The starting design is a 71-residue helical minibinder that does not settle into any well-defined position on its target, a DUF1857 domain-containing protein from Chitinibacteraceae. All structures and binding effects described here are computed, and none has been measured.

Target sequence: MRFEHLIEVNDANNPAVVALTTTQLWQGLMLRVETPQRFLEHIERVTVLERGDGWLLREVDFGRFVARDRITLVPHSVVRFDTEANAQHPGGSLAITLESPEEGHLFLRFVYDTPVPEPAAGAGEGEINYAAYLKAAYRQMDIDMMRHLRELAVLGQLD

Starting binder sequence: MSREELDRELDRLLEKLAEAIKEHIPEELLTPGLWFVFIIEQAAKGKSPEEIEELIEAIRKLISDVERAAQ

Predicted starting complex, target first:
């Protein structure tokens, strides 16, 4: 399954939404990388196994599931998570790209690539569309992350 | 239902969905299926009570579909 969606970070039509700079948004994404506990429940342990210039190997222990991520960074541009398949995690990837087509306009593009099968198009035997539910769940998690980042910005915690 | 009752019902249904997946879904789909349940649980964080009610109903249908497909 490959799934892409876009979040408008700065919403000119909603004056209650605090505008973020590219630097603030990047700092927010680094919080997702370094302290995923801020965004995900049931994390028992986060371990950085190895770190280099522009990358890290991270392991997140949810108790029942362990996600080992190779994370690559292009500062202020892209965060990429490559999750290893194991007995508890199917593996896959997520790329988060900051897009600023002009001053004052800021977007996050999310691209998921996961081994979750999609039902055959038009076949009557594919009653359960697991892919549609998973896409909706991923989109909601990313929306919730963005809401949390806006809250941190209001509190002056993204510099 | 109260928010606490909605959260408890959602947790109960997600556990039931995980059990249905373990019992009825082909082995090659087991790991993706259980990860899917976990992702739904994460996505429920921050939903309104109305959105949780909609999610509960969708999960009930999914459990029924998983159990029926095995027959």
């Amino acid at each position: 399954m490959r799934f892409e969606h876009l979040i408008e970070v700065n919403d000119a039509n909603n004056p209650a939404v605090v505008a973020l700079t590219t630097t603030q948004l990047w700092q927010g994404l680094m919080l997702r990388v370094e302290t995923p506990q801020r965004f995900l429940e049931h994390i028992e342990r986060v371990t950085v196994l190895e770190r280099g210039d522009g990358w890290l190997l991270r392991e997140v222990d949810f108790g029942r599931f362990v996600a080992r991520d190779r994370i690559t960074l292009v500062p202020h541009s892209v965060v990429r998570f490559d999750t290893e398949a194991n007995a508890q995690h199917p593996g896959g990837s997520l790329a988060i790209t900051l897009e600023s087509p002009e001053e004052g306009h800021l977007f996050l593009r999310f691209v998921y690539d996961t081994p979750v099968p999609e039902p055959a198009a038009g076949a009557g035997e594919g009653e359960i569309n697991y892919a549609a539910y998973l896409k909706a769940a991923y989109r909601q998690m990313d929306i919730d992350m963005m809401r949390h980042l806006r809250e941190l910005a209001v509190l002056g915690q993204l510099d | 239902m109260s928010r606490e009752e909605l959260d408890r019902e959602l947790d109960r249904l997600l556990e039931k969905l995980a059990e249905a997946i373990k019992e009825h879904i082909p082995e090659e789909l087991l790991t993706p299926g259980l990860w899917f349940v976990f992702i739904i649980e994460q996505a429920a964080k921050g939903k309104s009570p109305e959105e949780i009610e909609e999610l509960i109903e969708a999960i009930r249908k999914l459990i029924s579909d998983v159990e029926r497909a095995a027959q």

Each variant is built on the working design, meaning the best one so far, and is compared with it.

L34F, in the binder's second helix, is predicted to bind worse. An aromatic ring replaces the branched leucine side chain, but neither version has a reliable placement on the target, so contacts cannot explain the difference.

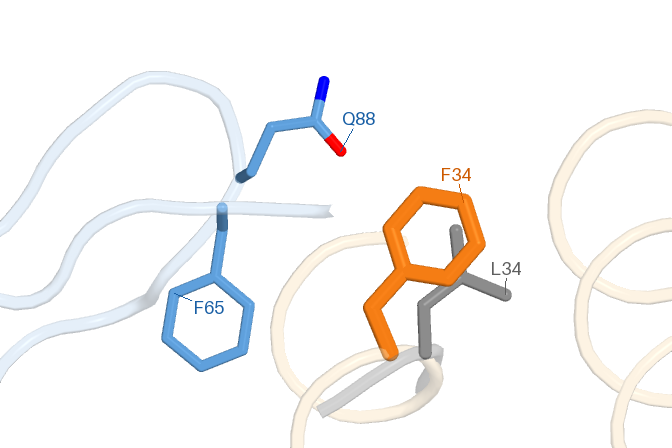
L34F beside target Phe65 and Gln88, with the old side chain in gray, the new one in orange and target residues in blue. In every panel, a dashed line is a polar contact in that particular model; the text goes by what most predictions agree on, which may be fewer bonds.

L34Y also gives a poorer predicted binder, again without a settled pose. Since rings with and without a hydroxyl fall short, this position may prefer a smaller, aliphatic side chain.

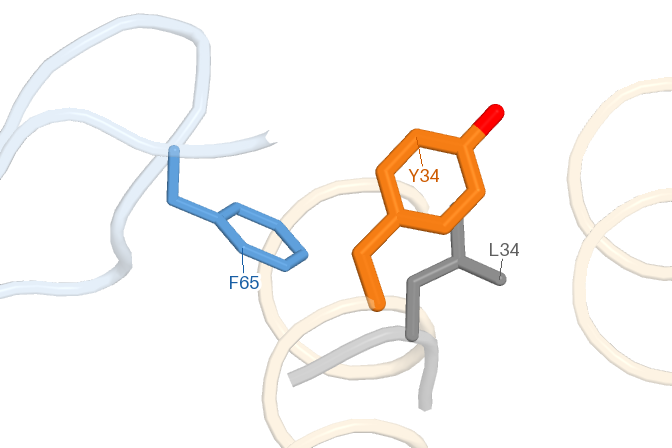
L34Y with target Phe65.

With F36Y, further along the same helix, the modelled interface deteriorates. The only addition is a hydroxyl, which can be costly to bury without a partner, but the binder's position is too uncertain to confirm that explanation.

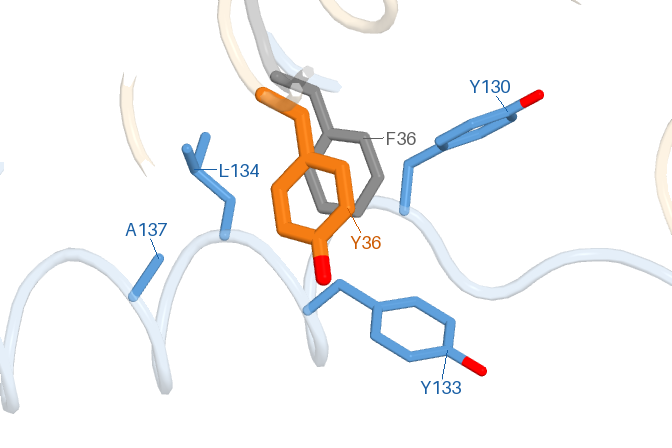
F36Y with target Tyr130, Tyr133, Leu134 and Ala137.

Next door, W35Y is predicted to bind more weakly. Tyrosine offers less ring surface than tryptophan and places its hydrogen-bond donor differently. There are still no dependable contacts to compare, and the starting sequence remains the working design.

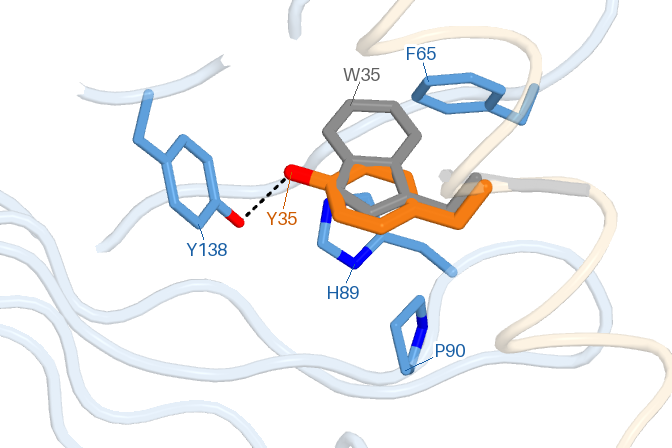
W35Y with target Phe65, His89, Pro90 and Tyr138.

The combination of F36L, E51R and L55F is predicted to bind far better, and the binder now takes a defined pose. On the second helix, Leu36 nestles against a hydrophobic patch formed by target Tyr130, Tyr133 and Leu134. On the third, Arg51 lies against target Gln140 and forms a salt bridge with target Asp144, which the old glutamate would tend to repel. Binder Phe55 only grazes target Ala137 and Gln140.

Better shape fit and complementary charge are both plausible reasons, though no single mutation can take the credit. All three are carried forward.

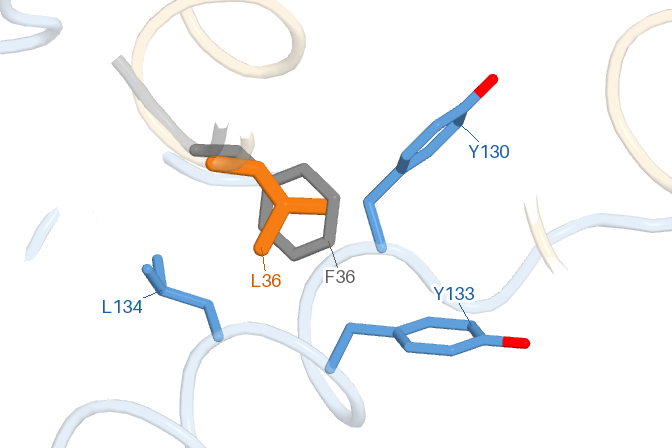
F36L with target Tyr130, Tyr133 and Leu134.

I25A, in the loop before the binder's second helix, improves the modelled interface and is kept. Alanine, like isoleucine before it, just brushes target Tyr130, and the differences appear elsewhere. Binder Leu29 now meets target Tyr130, binder Ala43 meets target Gln140, and binder Lys45 meets target Glu41, while binder Arg51 loses its packing and salt bridge. A smaller loop residue may let the binder settle differently.

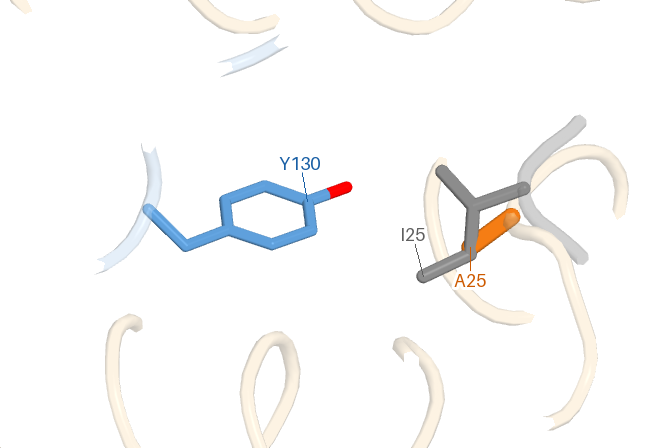
I25A with target Tyr130.

L62W, on the third helix, makes a far poorer predicted binder. Tryptophan rests on target Tyr130 and Tyr133 just as leucine does. Binder Lys47 gains contact with target Asp144, but binder Trp35, Gln42 and Lys45 lose their packing on target Leu134, Leu40 and Glu41, respectively. The bulky ring probably holds other parts of the binder away from the surface.

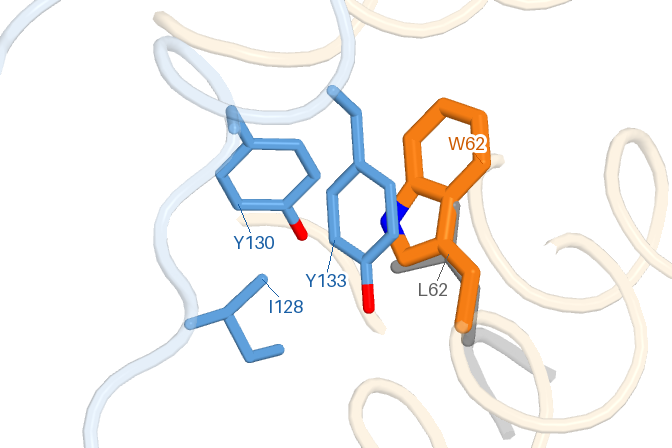
L62W with target Ile128, Tyr130 and Tyr133.

With L62E, the design is predicted to bind far more weakly, and it no longer has a reliable pose. Leucine covers target Tyr130 and Tyr133 with hydrocarbon, whereas a carboxylate there would probably shed water with little compensation. Leu62 stays in the binder.

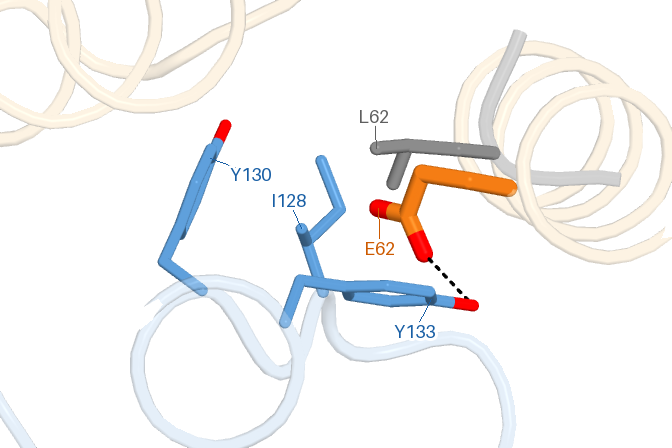
L62E with target Ile128, Tyr130 and Tyr133.

K45G, in the loop between the second and third helices, is predicted to bind more tightly. The lysine's contact with target Glu41 disappears, and glycine makes no lasting contact of its own. Binder Ala43, however, moves from target Gln140 to Met141, and binder Arg51 recovers its salt bridge with target Asp144. At target Gln140, that arginine trades a hydrogen bond for packing, and binder Lys47 lets go.

Glycine allows backbone angles that other residues resist, which may help seat the flanking helices. It joins the working design.

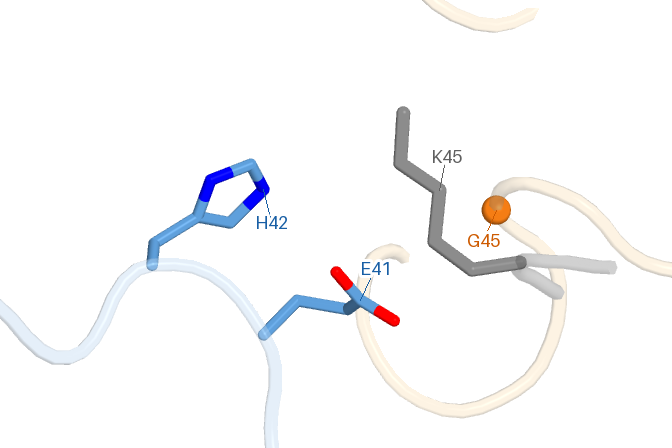
K45G with target Glu41 and His42.

A43Y, near the end of the second helix, causes the modelled interface to deteriorate sharply. Alanine fits against target Ala137 and Met141, while tyrosine reaches across Gln140, Met141 and Asp144. Meanwhile, binder Ile39 loses target Leu134, and binder Gln42 loses target Leu40 and Met141. A small side chain here seems to let its neighbours get close.

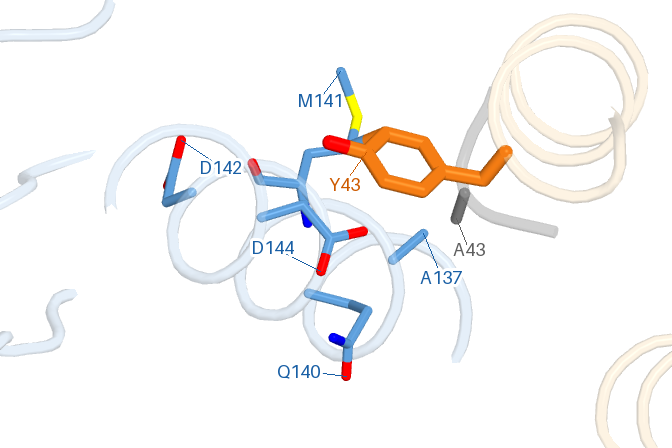
A43Y with target Ala137, Gln140, Met141 and Asp144.

Together, W35N, F38R and A43F are predicted to bind far worse. In the working design, Trp35 lies among target Phe65, His89, Pro90 and Leu134 and hydrogen bonds to Tyr138. Asparagine retains only Pro90 and adds a hydrogen bond to the backbone of target Pro115. At binder position 38, arginine keeps target Phe65 but leaves Phe62 for His89, Pro90 and the Gln88 backbone. Binder Phe43 touches target Tyr138 and Met141.

The whole pose shifts, bringing new salt bridges to target Glu41 and Arg64 but separating binder Thr31 from target Ala87 and Gln88. The polar gains apparently cannot replace the lost packing, although the three mutations cannot be judged separately.

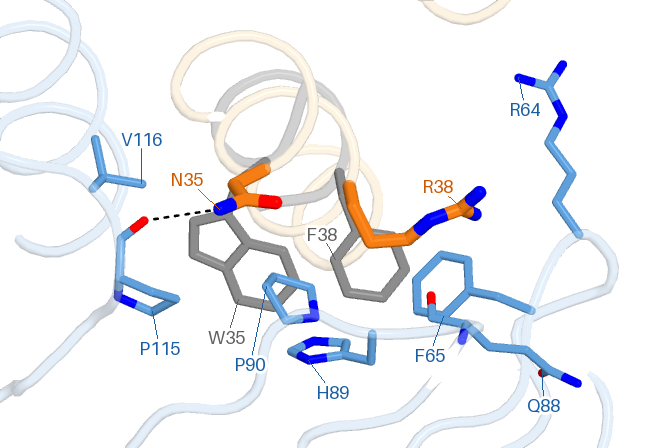
W35N and F38R, with the old binder laid onto the new pose, near target Phe65, Gln88, His89, Pro90 and Pro115.

A variant carrying A43I, A58Y and L62A is a poorer predicted binder. Ile43 adds target Gln140 to alanine's contacts. On the third helix, Tyr58 keeps the contact with target Tyr133 and adds a hydrogen bond to its backbone, while Ala62 no longer reaches target Tyr130. Despite some gains elsewhere, binder Leu36, Ile39 and Gln42 each lose packing. Redistributing bulk this way may loosen the fit of the second helix.

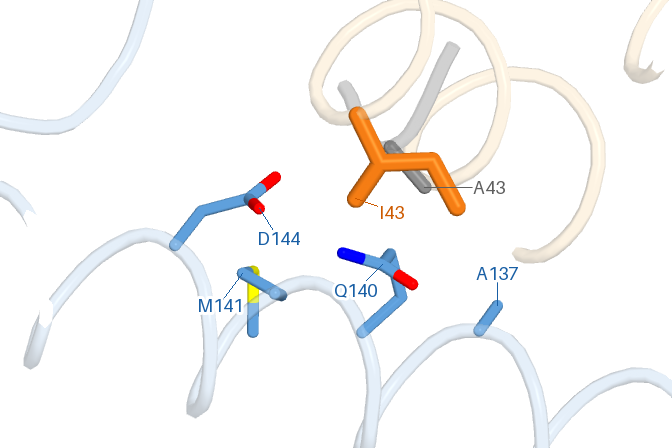
A43I with target Ala137, Gln140, Met141 and Asp144.

F38V on its own is predicted to bind more weakly. The binder's phenylalanine spans target Phe62 and Phe65, whereas valine reaches only Phe65, and binder Leu62 also slips off target Tyr130. This aromatic patch in the target's loops appears to reward the reach of a ring.

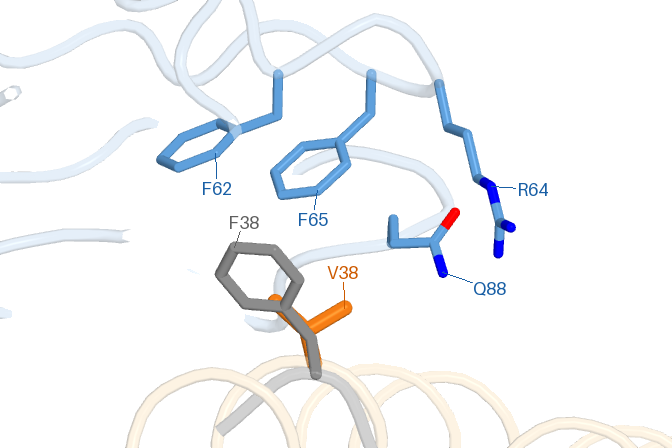
F38V with target Phe62, Arg64, Phe65 and Gln88.

E41K, on the binder's second helix, leaves predicted binding about the same. Glutamate hydrogen bonds to target His42, and lysine leans against that histidine instead. Charge at this position seems to matter little, and the working design keeps its glutamate.

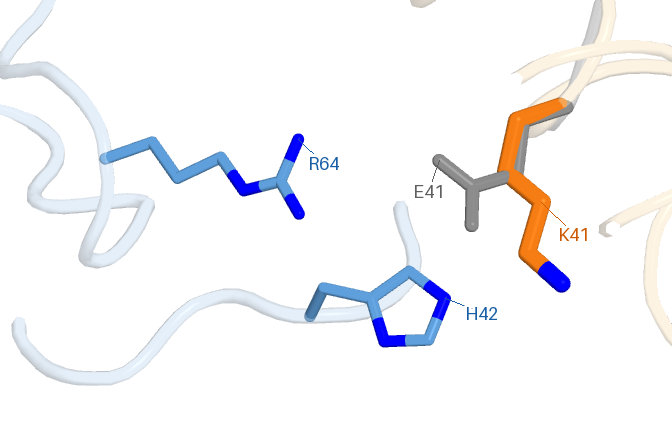
Binder E41K with target His42 and Arg64.

When T31F, F55E and L62F are combined, the modelled interface deteriorates greatly. Binder Thr31 hydrogen bonds to the backbone of target Ala87 and fits against Gln88, His89 and Pro90. Phenylalanine has no hydroxyl for that bond and retains only Gln88. Binder Glu55 gives up the contact with target Ala137, while binder Phe62 stays on target Tyr130 and Tyr133. Binder Trp35 and Ile39 also lose some packing, and any of the three mutations could contribute.

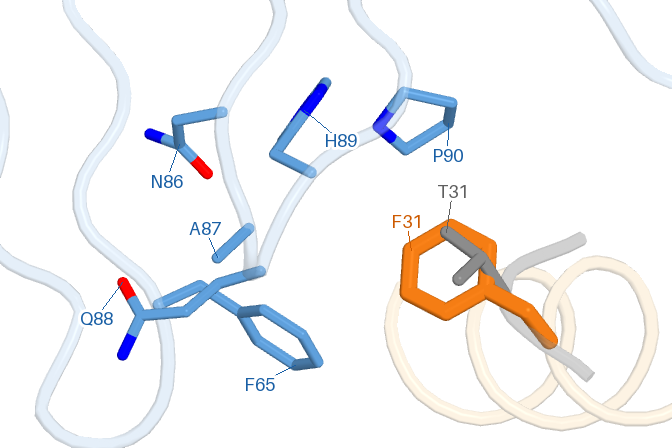
T31F with target Ala87, Gln88, His89 and Pro90.

E54Y, on the third helix, yields a better predicted binder and is carried forward. The glutamate has no persistent partner on the target, but tyrosine lies against target Ala136. Farther away, binder Leu29 gains packing with target Ile128 and a backbone hydrogen bond to target Tyr130, which binder Pro32 now touches too. The ring plausibly extends the covered surface along the target helix and steadies the pose.

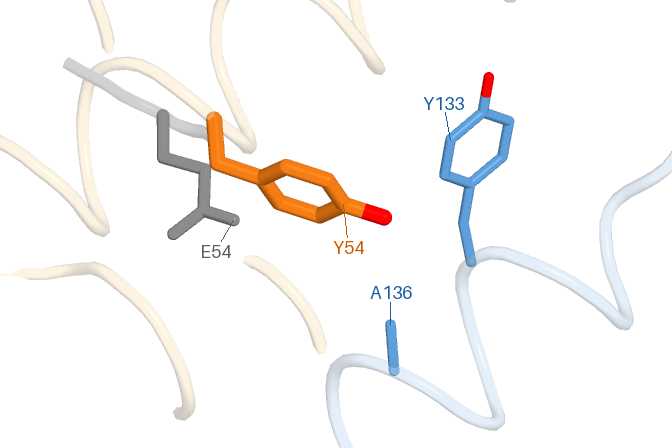
E54Y with target Tyr133 and Ala136.

W35F, L36I and L62M, made together, are predicted to bind far more weakly. Binder Phe35 keeps target His89 and Pro90 but loses Phe65, Leu134 and the hydrogen bond to Tyr138. Binder Ile36 loses target Tyr133, while Met62 retains leucine's partners. Binder Leu29 also gives up its newly gained contacts. The individual effects are unresolved, but all three replacements are hydrophobic, which suggests that precise shape and hydrogen bonding matter as well.

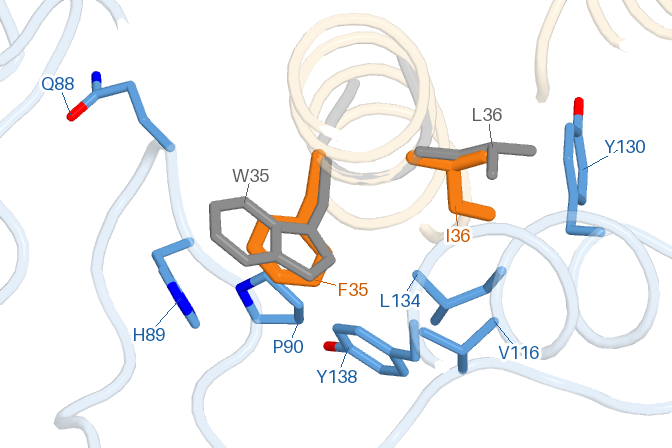
W35F and L36I with target His89, Pro90, Tyr130, Leu134 and Tyr138.

The best design overall carries I25A, F36L, K45G, E51R, E54Y and L55F. It is predicted to bind far better than the start, with a confidently modelled interface.

Final binder sequence: MSREELDRELDRLLEKLAEAIKEHAPEELLTPGLWLVFIIEQAAGGKSPERIEYFIEAIRKLISDVERAAQ

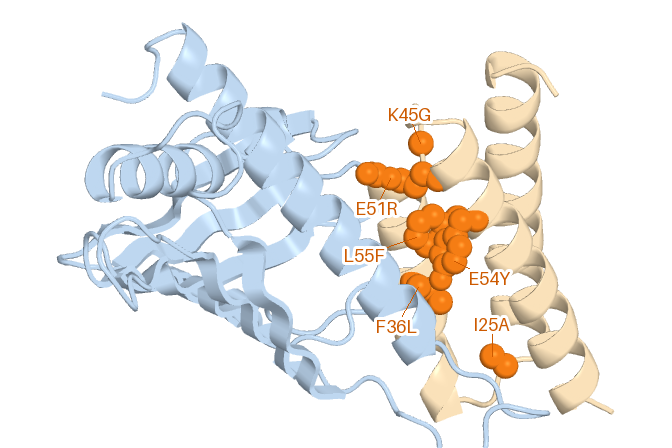
The final complex, with the target in pale blue, the binder in pale orange and side chains that differ from the start as orange spheres.

For this target, the predictions favor a closely fitted hydrophobic face on the binder's second helix. Trp35 supplies a large ring that links the target's loops to its helix and hydrogen bonds to target Tyr138. Binder Phe38 covers target Phe62 and Phe65, while aliphatic Leu36 and Ile39, joined by Leu62 from the third helix, follow the target helix from Tyr130 to Met141. Aromatic residues at binder positions 54 and 55 extend that face over target Ala136 and Ala137.

Around this core, the favored design has a small hydrogen-bonding threonine at position 31 for the backbone of target Ala87, and positive Lys47 and Arg51 opposite target Asp144. Small residues do best at binder positions 25, 43 and 45, while position 41 accepts either glutamate or lysine. The predictions argue against extra bulk at binder position 43, a negative charge or very large ring at 62, and a short side chain at 38. With less structural support, they also disfavor rings at 34, tyrosine at 36 and smaller substitutes for Trp35.